# Designing a minibinder against CsgB

An exposed β-strand poses a particular chemical problem: its backbone offers hydrogen bonds to any strand that lines up beside it, so a selective partner must also suit its side chains. The target here is CsgB, the surface-exposed curli fiber nucleator from Pseudomonadaceae, and the binder has 89 residues.

Target sequence: MTVIAMRSSASSLAARLALMMGLAAPAFAADLMETGDLGAAPAAQRDAAILQVGAGNQALIEQRGTALRGYIAQSGAAQEARLLQEGNDLSAVILQAGYGNVASIEQVGSDNRADIRQFGVQGDARIEQYGSGLSSRIVQYGNNQHTVVRQYR

Starting binder: NLVEIEVPYDWPDDDEIHVSPPIIIVVLLESGDIVTIIIEIVKRRDGTADVTITVLRNGNRREFRFTLTRDQRRIRIVIEGDRLTITVG

Computed backbone of the complex, before any changes:
């Protein structure tokens, strides 16, 4: 189980990066074995990253399972992002650029892909995926736009 | 194989015209089809709103146009197999 939480301060404009690599020791060992006896490196059990530029941005990534990739990038102020991944072979991206945007992705199952992009003020976007082989994306450009996508399989 | 899309809308209570940039939703269906849904909203001075929903699937384009009253605050799109249903409330 991987949990990564970050908040940018109101007085800080510095980028913040938290990289969480599940079972990173084997991955680093695979990198040192570039002699060709690892034709392909094993996929990371869990890979998570948060990049924050600006003030008052909040991000949370929760991962349970294997082959999970979760990424949050926030630029601006007072934005909230949450990723919850439970299962196998799941990929999620949240990109927020603006002010007061809220995004949430929940993936339960396997082989699911979700992507939220918000460019504006006080957008609210949510993707919920329950099952296998699901893929969706939300893009919001304006202000006060609300979108929820739920997929079941 | 069910997709539910909800777009709650909280409009400004003023007498101005507002043109919202599009909301774009892309969904992969179990059939392998990719469905793109583009939602465009233009608020009128009287507080009603004109909605255009464009649905792209398998190279085909369908367009749905309607007007929301001041009391209608939600657009719901449900995709189930080959059926697409749009409701407002």
């Amino acid at each position: 189980m991987t949990v990564i939480a970050m908040r940018s301060s109101a007085s800080s404009l510095a980028a913040r990066l938290a990289l969480m690599m599940g079972l990173a020791a084997p991955a680093f060992a695979a990198d040192l074995m570039e002699t060709g006896d690892l034709g392909a490196a094993p996929a990371a059990q869990r890979d998570a990253a948060i990049l924050q530029v600006g003030a008052g941005n909040q991000a949370l990534i929760e991962q349970r399972g294997t082959a999970l990739r979760g990424y949050i990038a926030q630029s601006g102020a007072a934005q909230e992002a949450r990723l919850l991944q439970e299962g196998n072979d799941l990929s999620a991206v949240i990109l927020q650029a603006g002010y007061g945007n809220v995004a949430s992705i929940e993936q339960v199952g396997s082989d699911n892909r979700a992507d939220i992009r918000q460019f504006g003020v006080q957008g609210d976007a949510r993707i919920e995926q329950y099952g296998s082989g699901l893929s969706s994306r939300i893009v919001q450009y304006g202000n006060n736009q609300h979108t929820v996508v739920r997929q079941y399989r | 194989n069910l997709v539910e899309i909800e777009v709650p809308y909280d409009w400004p209570d003023d007498d101005e015209i507002h043109v919202s940039p599009p909301i774009i939703i892309v969904v992969l269906l179990e059939s392998g089809d990719i469905v793109t849904i583009i939602i465009e909203i233009v608020k009128r001075r009287d507080g009603t709103a004109d909605v255009t929903i464009t649905v792209l699937r398998n190279g085909n384009r369908r367009e749905f146009r309607f007007t929301l009253t001041r009391d209608q605050r939600r657009i719901r799109i449900v995709i189930e197999g080959d059926r697409l249903t749009i409701t407002v409330g």

All structures and binding outcomes here are computed predictions, untested by experiment.

Initially, the binder's first strand pairs with target V148, R150 and Y152, and its second with target S135, R137 and V139. Below, residues numbered 135 and above are the target's, and lower numbers are the binder's. Each trial alters the running best, at first the starting binder, and is compared with it.

## Trial 1: P to T at position 22

Briefly, what does P to T at position 22 do to predicted binding?

Result: It impairs it. P22 sits in a loop, only grazing V139 and Y141, yet the variant cannot be placed reliably on the target. Proline's ring restricts the backbone, so its value may lie in shaping the loop. P22 stays.

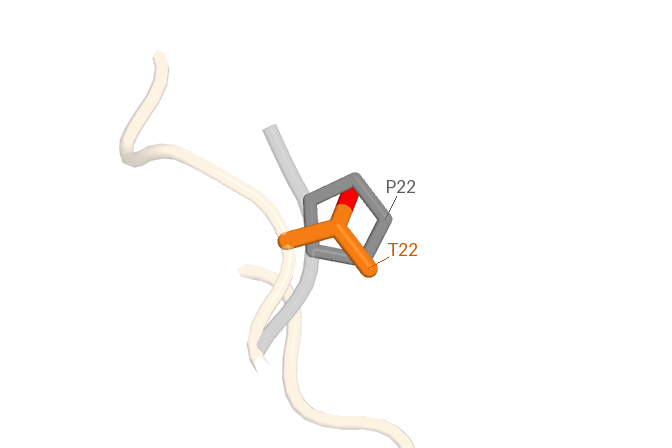
P to T at position 22, with the old side chain gray and the new orange; target residues, blue in close-ups, are too distant to appear here. In every panel, a dashed line is a polar contact in that particular model; the discussion ignores those that don't recur across predictions.

## Trial 2: V to Q at position 3

Is V to Q at position 3 predicted to be affinity-enhancing, affinity-reducing or neutral?

Result: Affinity-reducing. V3, in the first strand, rests against Q151, while the variant finds no dependable binding position. Valine's branched shape favors strands, which the longer, polar glutamine may support less well. V3 stays.

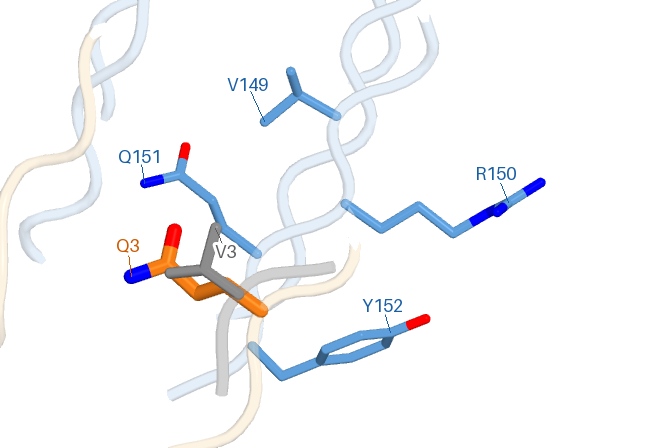
V to Q at position 3, laid onto the earlier design's pose beside target V149, R150, Q151 and Y152.

## Trial 3: L to Y at position 2

Assume L to Y at position 2 is introduced. Is binding predicted to drop?

Result: No, it is predicted to rise. Like leucine, this first-strand tyrosine pairs with the backbone of Y152 and packs against that residue. The gains appear elsewhere: N1 hydrogen-bonds to R153, E4 forms a salt bridge with R150, and V27 meets S136. The benefit may therefore be indirect. This becomes the running best.

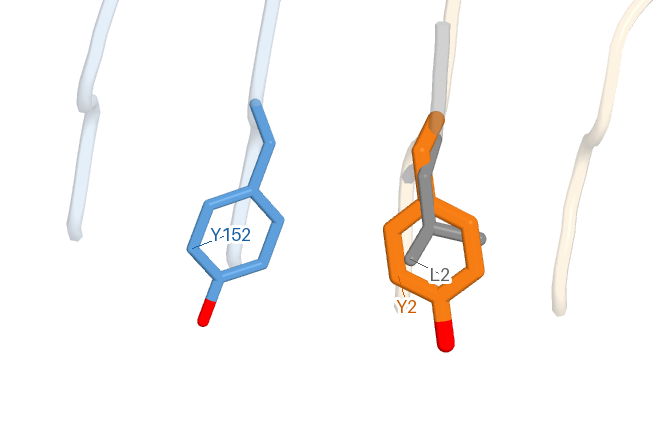
L to Y at position 2, beside target Y152.

## Trial 4: I to L at position 5, P to L at position 8, I to W at position 24

How do these three strand changes affect predicted binding?

Result: They impair it. Beforehand, I5 contacts V149, P8 contacts H146, and I24 pairs with the backbone of V139. Afterward, the binder's placement is uncertain. Tryptophan's bulk or the loss of strand-favoring isoleucines could be responsible, but no change is isolated, and none is kept.

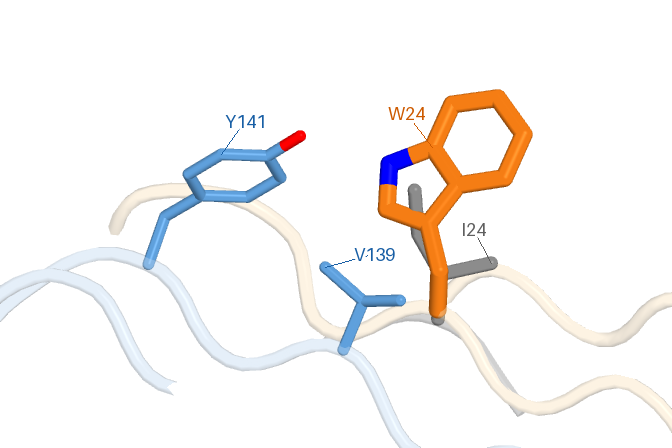
I to W at position 24, with target V139 and Y141.

## Trial 5: N to E at position 1

How would you classify N to E at position 1 for predicted affinity: enhancing, reducing or neutral?

Result: Enhancing. At the binder's tip, a hydrogen bond to R153 becomes a salt bridge. Pairing a negative carboxylate with the positive arginine apparently outweighs the loss of V27's contact with S136. E1 joins Y2 in the running best.

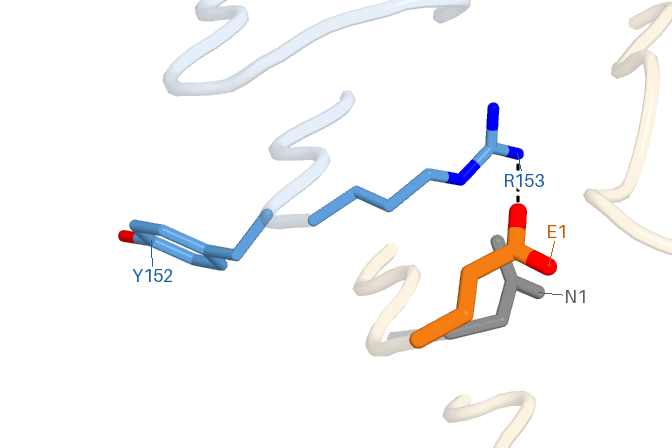
N to E at position 1, with target Y152 and R153.

## Trial 6: V to L at position 3, E to A at position 4, E to F at position 6

Suppose these first-strand changes are made together. Is binding predicted to drop?

Result: Yes, steeply. L3 still touches Q151 and the backbone pairing survives, but the salt bridges from E4 and E6 to R150 disappear. F6 lies against that arginine without balancing its charge. Lost charge pairing is a plausible cause, though the individual effects are unresolved. All three changes are discarded.

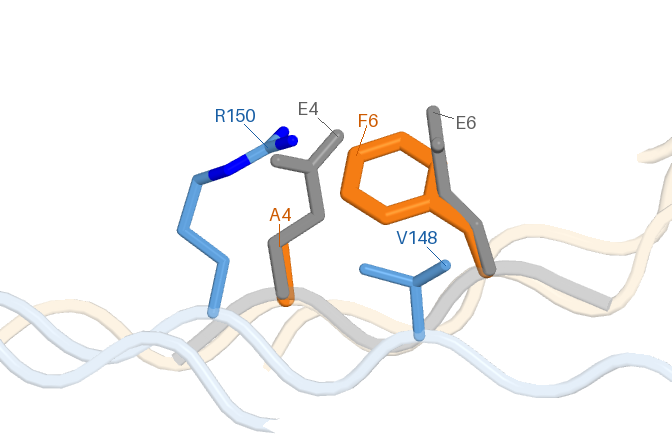
E to F at position 6 and E to A at position 4, with target V148 and R150.

## Trial 7: I to W at position 25

In short, what does I to W at position 25 mean for modelled binding?

Result: It greatly impairs it. I25, in the second strand, sits against T147, whereas the variant has no convincing docked arrangement. The large indole ring probably does not fit the space that isoleucine fills. I25 stays.

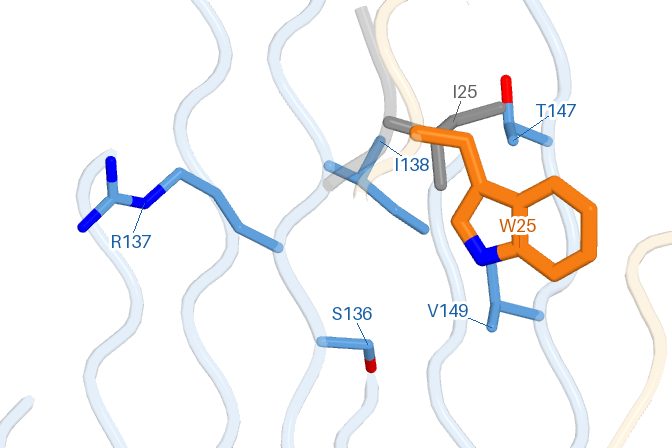
I to W at position 25, laid onto the earlier design's pose near target S136, R137, I138, T147 and V149.

## Trial 8: V to F at position 7, V to P at position 26, L to P at position 29

Does this combination of strand changes enhance predicted affinity, reduce it or leave it level?

Result: It reduces it sharply. V26 pairs with the backbone of R137, while V7 only skims H146 and T147, and L29 skims R153. No trustworthy complex emerges for the variant. Proline lacks the amide hydrogen used in strand pairing, so the prolines are likely suspects, although F7 may contribute. Nothing is kept.

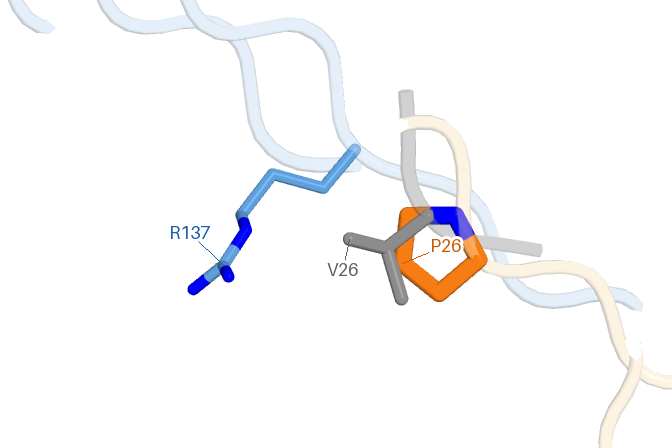
V to P at position 26, beside target R137.

## Trial 9: Y to H at position 2, D to S at position 10, I to M at position 24

With these three changes in place, is binding predicted to drop?

Result: No, it is predicted to stay about level. H2 and M24 preserve the backbone bonds and packing with Y152 and V139, respectively. In a loop, S10 gives up D10's hydrogen bond and packing with H146. These positions seem tolerant, unless opposing effects cancel. The running best stands.

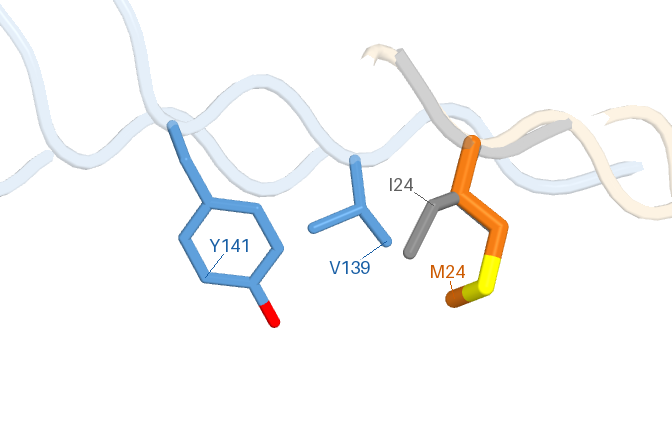
I to M at position 24, with target V139 and Y141.

## Trial 10: N to D at position 58

Briefly, how does predicted binding respond to N to D at position 58?

Result: There is no appreciable effect. Neither residue makes lasting contact with the target from this loop, so the added charge presumably has no partner there. N58 stays.

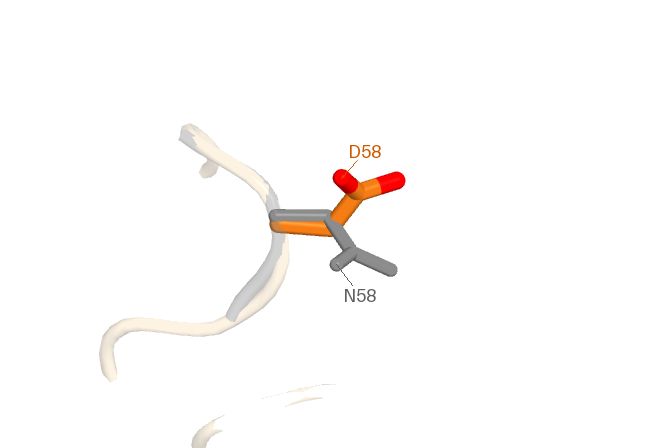
N to D at position 58, with no target residue near enough to draw.

## Trial 11: P to W at position 21

Is P to W at position 21 expected to be affinity-enhancing, affinity-reducing or neutral?

Result: Roughly neutral. Both residues lie against Y141 and G142 and make a backbone hydrogen bond to Q145. This loop position appears to have room for a broad ring, but P21 is retained.

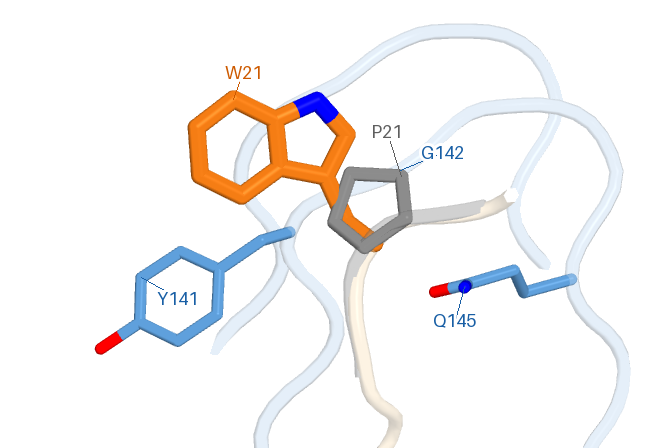
P to W at position 21, with target Y141, G142 and Q145.

## Trial 12: V to L at position 7

Assume V to L at position 7 is introduced. Is binding expected to weaken?

Result: No, it is expected to stay about level. V7 only brushes H146 and T147 from the first strand. The longer leucine settles against T147, apparently adding too little to matter. V7 stays.

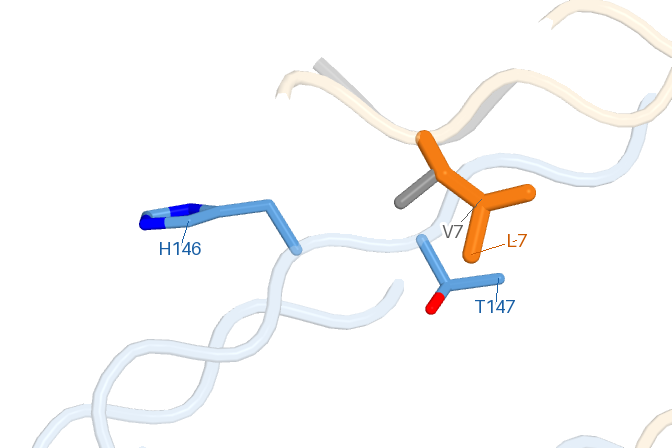
V to L at position 7, with target H146 and T147.

## Trial 13: E to R at position 1

What does E to R at position 1 do to predicted binding?

Result: It severely impairs it. The salt bridge to R153 is lost, and the binder has no well-defined place on the target. Repulsion between arginines would fit the order at this position: negative E fares best, neutral N next and positive R worst. E1 stays.

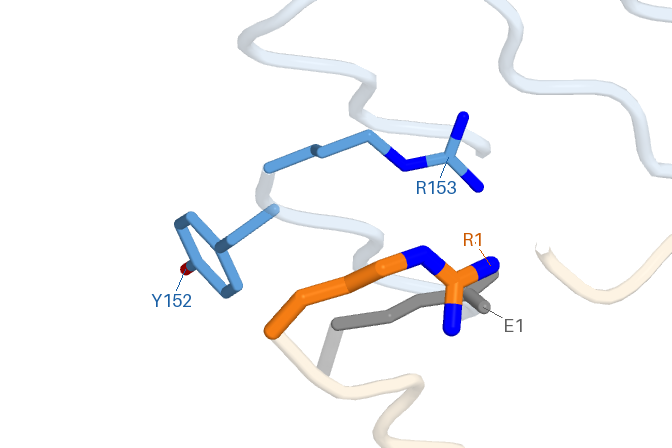
E to R at position 1, with target Y152 and R153.

## Trial 14: T to E at position 87

For predicted affinity, is T to E at position 87 enhancing, reducing or neutral?

Result: Essentially neutral. This seventh-strand position has no persistent target contact before or after, which probably explains the indifference. T87 stays.

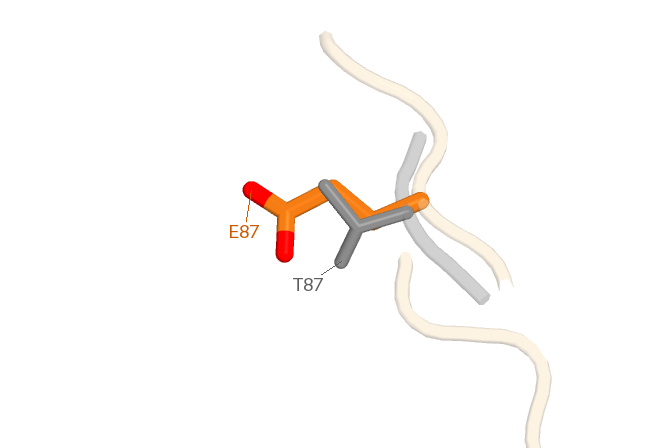
T to E at position 87, with no target residue within drawing range.

## Trial 15: Y to L at position 2, P to E at position 8, E to D at position 30

Suppose these three changes are introduced. Is binding predicted to drop?

Result: No, it is predicted to rise greatly. L2 keeps the contacts with Y152. Where P8 only leans on H146, E8 makes a backbone hydrogen bond with it, extending the first strand's pairing, and V7 now rests on T147. In a loop, D30 keeps E30's packing against R153 and adds a salt bridge. Longer pairing and charge matching may both help, but no single change can take the credit. All three enter the running best.

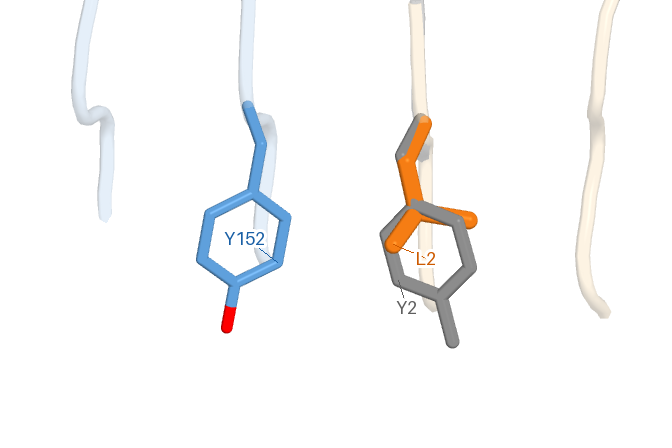
Y to L at position 2, beside target Y152.

## Trial 16: P to I at position 21

In brief, how does P to I at position 21 affect computed binding?

Result: It greatly impairs it. I21 retains the contacts with Y141 and Q145 but loses G142. Elsewhere, Y9 meets Q145, and D10 trades packing against N144 for a backbone bond, while I23 loses T147 and I25 loses V149. Since tryptophan is tolerated here in an earlier design, the trouble may be isoleucine's branching near the backbone, which could shift the loop and second strand. P21 stays.

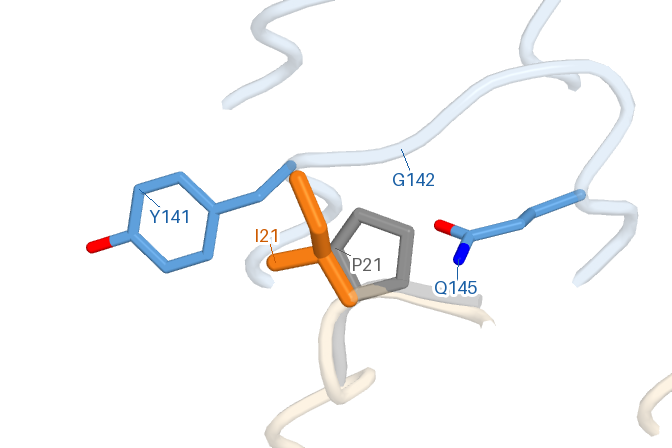
P to I at position 21, with target Y141, G142 and Q145.

## Trial 17: P to T at position 22

On the present running best, is P to T at position 22 predicted to be affinity-enhancing, affinity-reducing or neutral?

Result: Strongly affinity-reducing. T22 replaces proline's glancing contacts with a backbone bond to Y141, and Y9 and S20 gain contacts with Q145. However, packing is lost between D10 and N144, I23 and T147, and I25 and V149. As in trial 1, proline may hold the loop in a shape that seats the second strand. P22 stays.

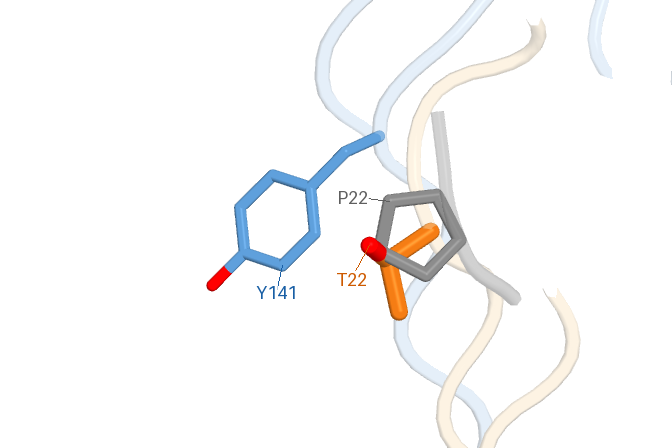
P to T at position 22, beside target Y141.

## The overall best design

The design from trial 15 is the best, with predicted binding far better than the start. Its net changes are N to E at position 1, P to E at position 8 and E to D at position 30.

Final binder: ELVEIEVEYDWPDDDEIHVSPPIIIVVLLDSGDIVTIIIEIVKRRDGTADVTITVLRNGNRREFRFTLTRDQRRIRIVIEGDRLTITVG

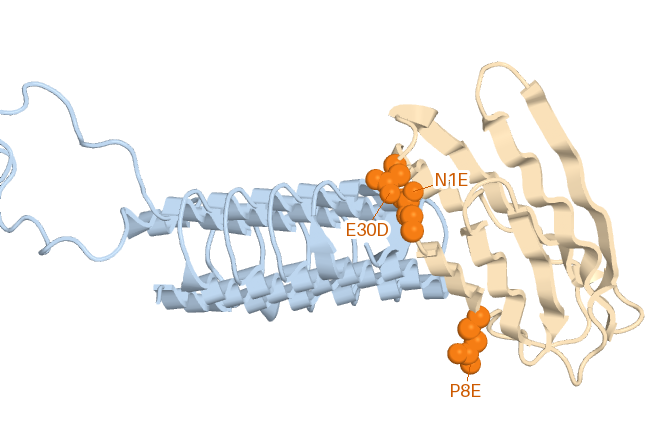
The final complex, with the target pale blue, the binder pale orange and side chains that differ from the start as orange spheres.

## What this target wants from a binder

The predictions favor two strands that pair with the target's backbone, through binder positions 2, 4, 6 and 8 and positions 24, 26 and 28. Between these, they favor branched hydrophobic side chains: V3 against Q151, I5 against V149, I23 against Q145 and T147, and I25 against T147 and V149. Position 2 can meet Y152 with leucine or an aromatic ring.

They also favor acidic side chains near the target's arginines, at positions 1 and 30 for R153 and at 6, perhaps with 4, for R150. Of these, only position 1 is tested alone. In the loop, proline suits position 22, and proline or tryptophan suits 21.

The changes to avoid are arginine at 1, glutamine at 3, isoleucine at 21, threonine at 22, tryptophan at 25 and, probably, proline within the pairing strands.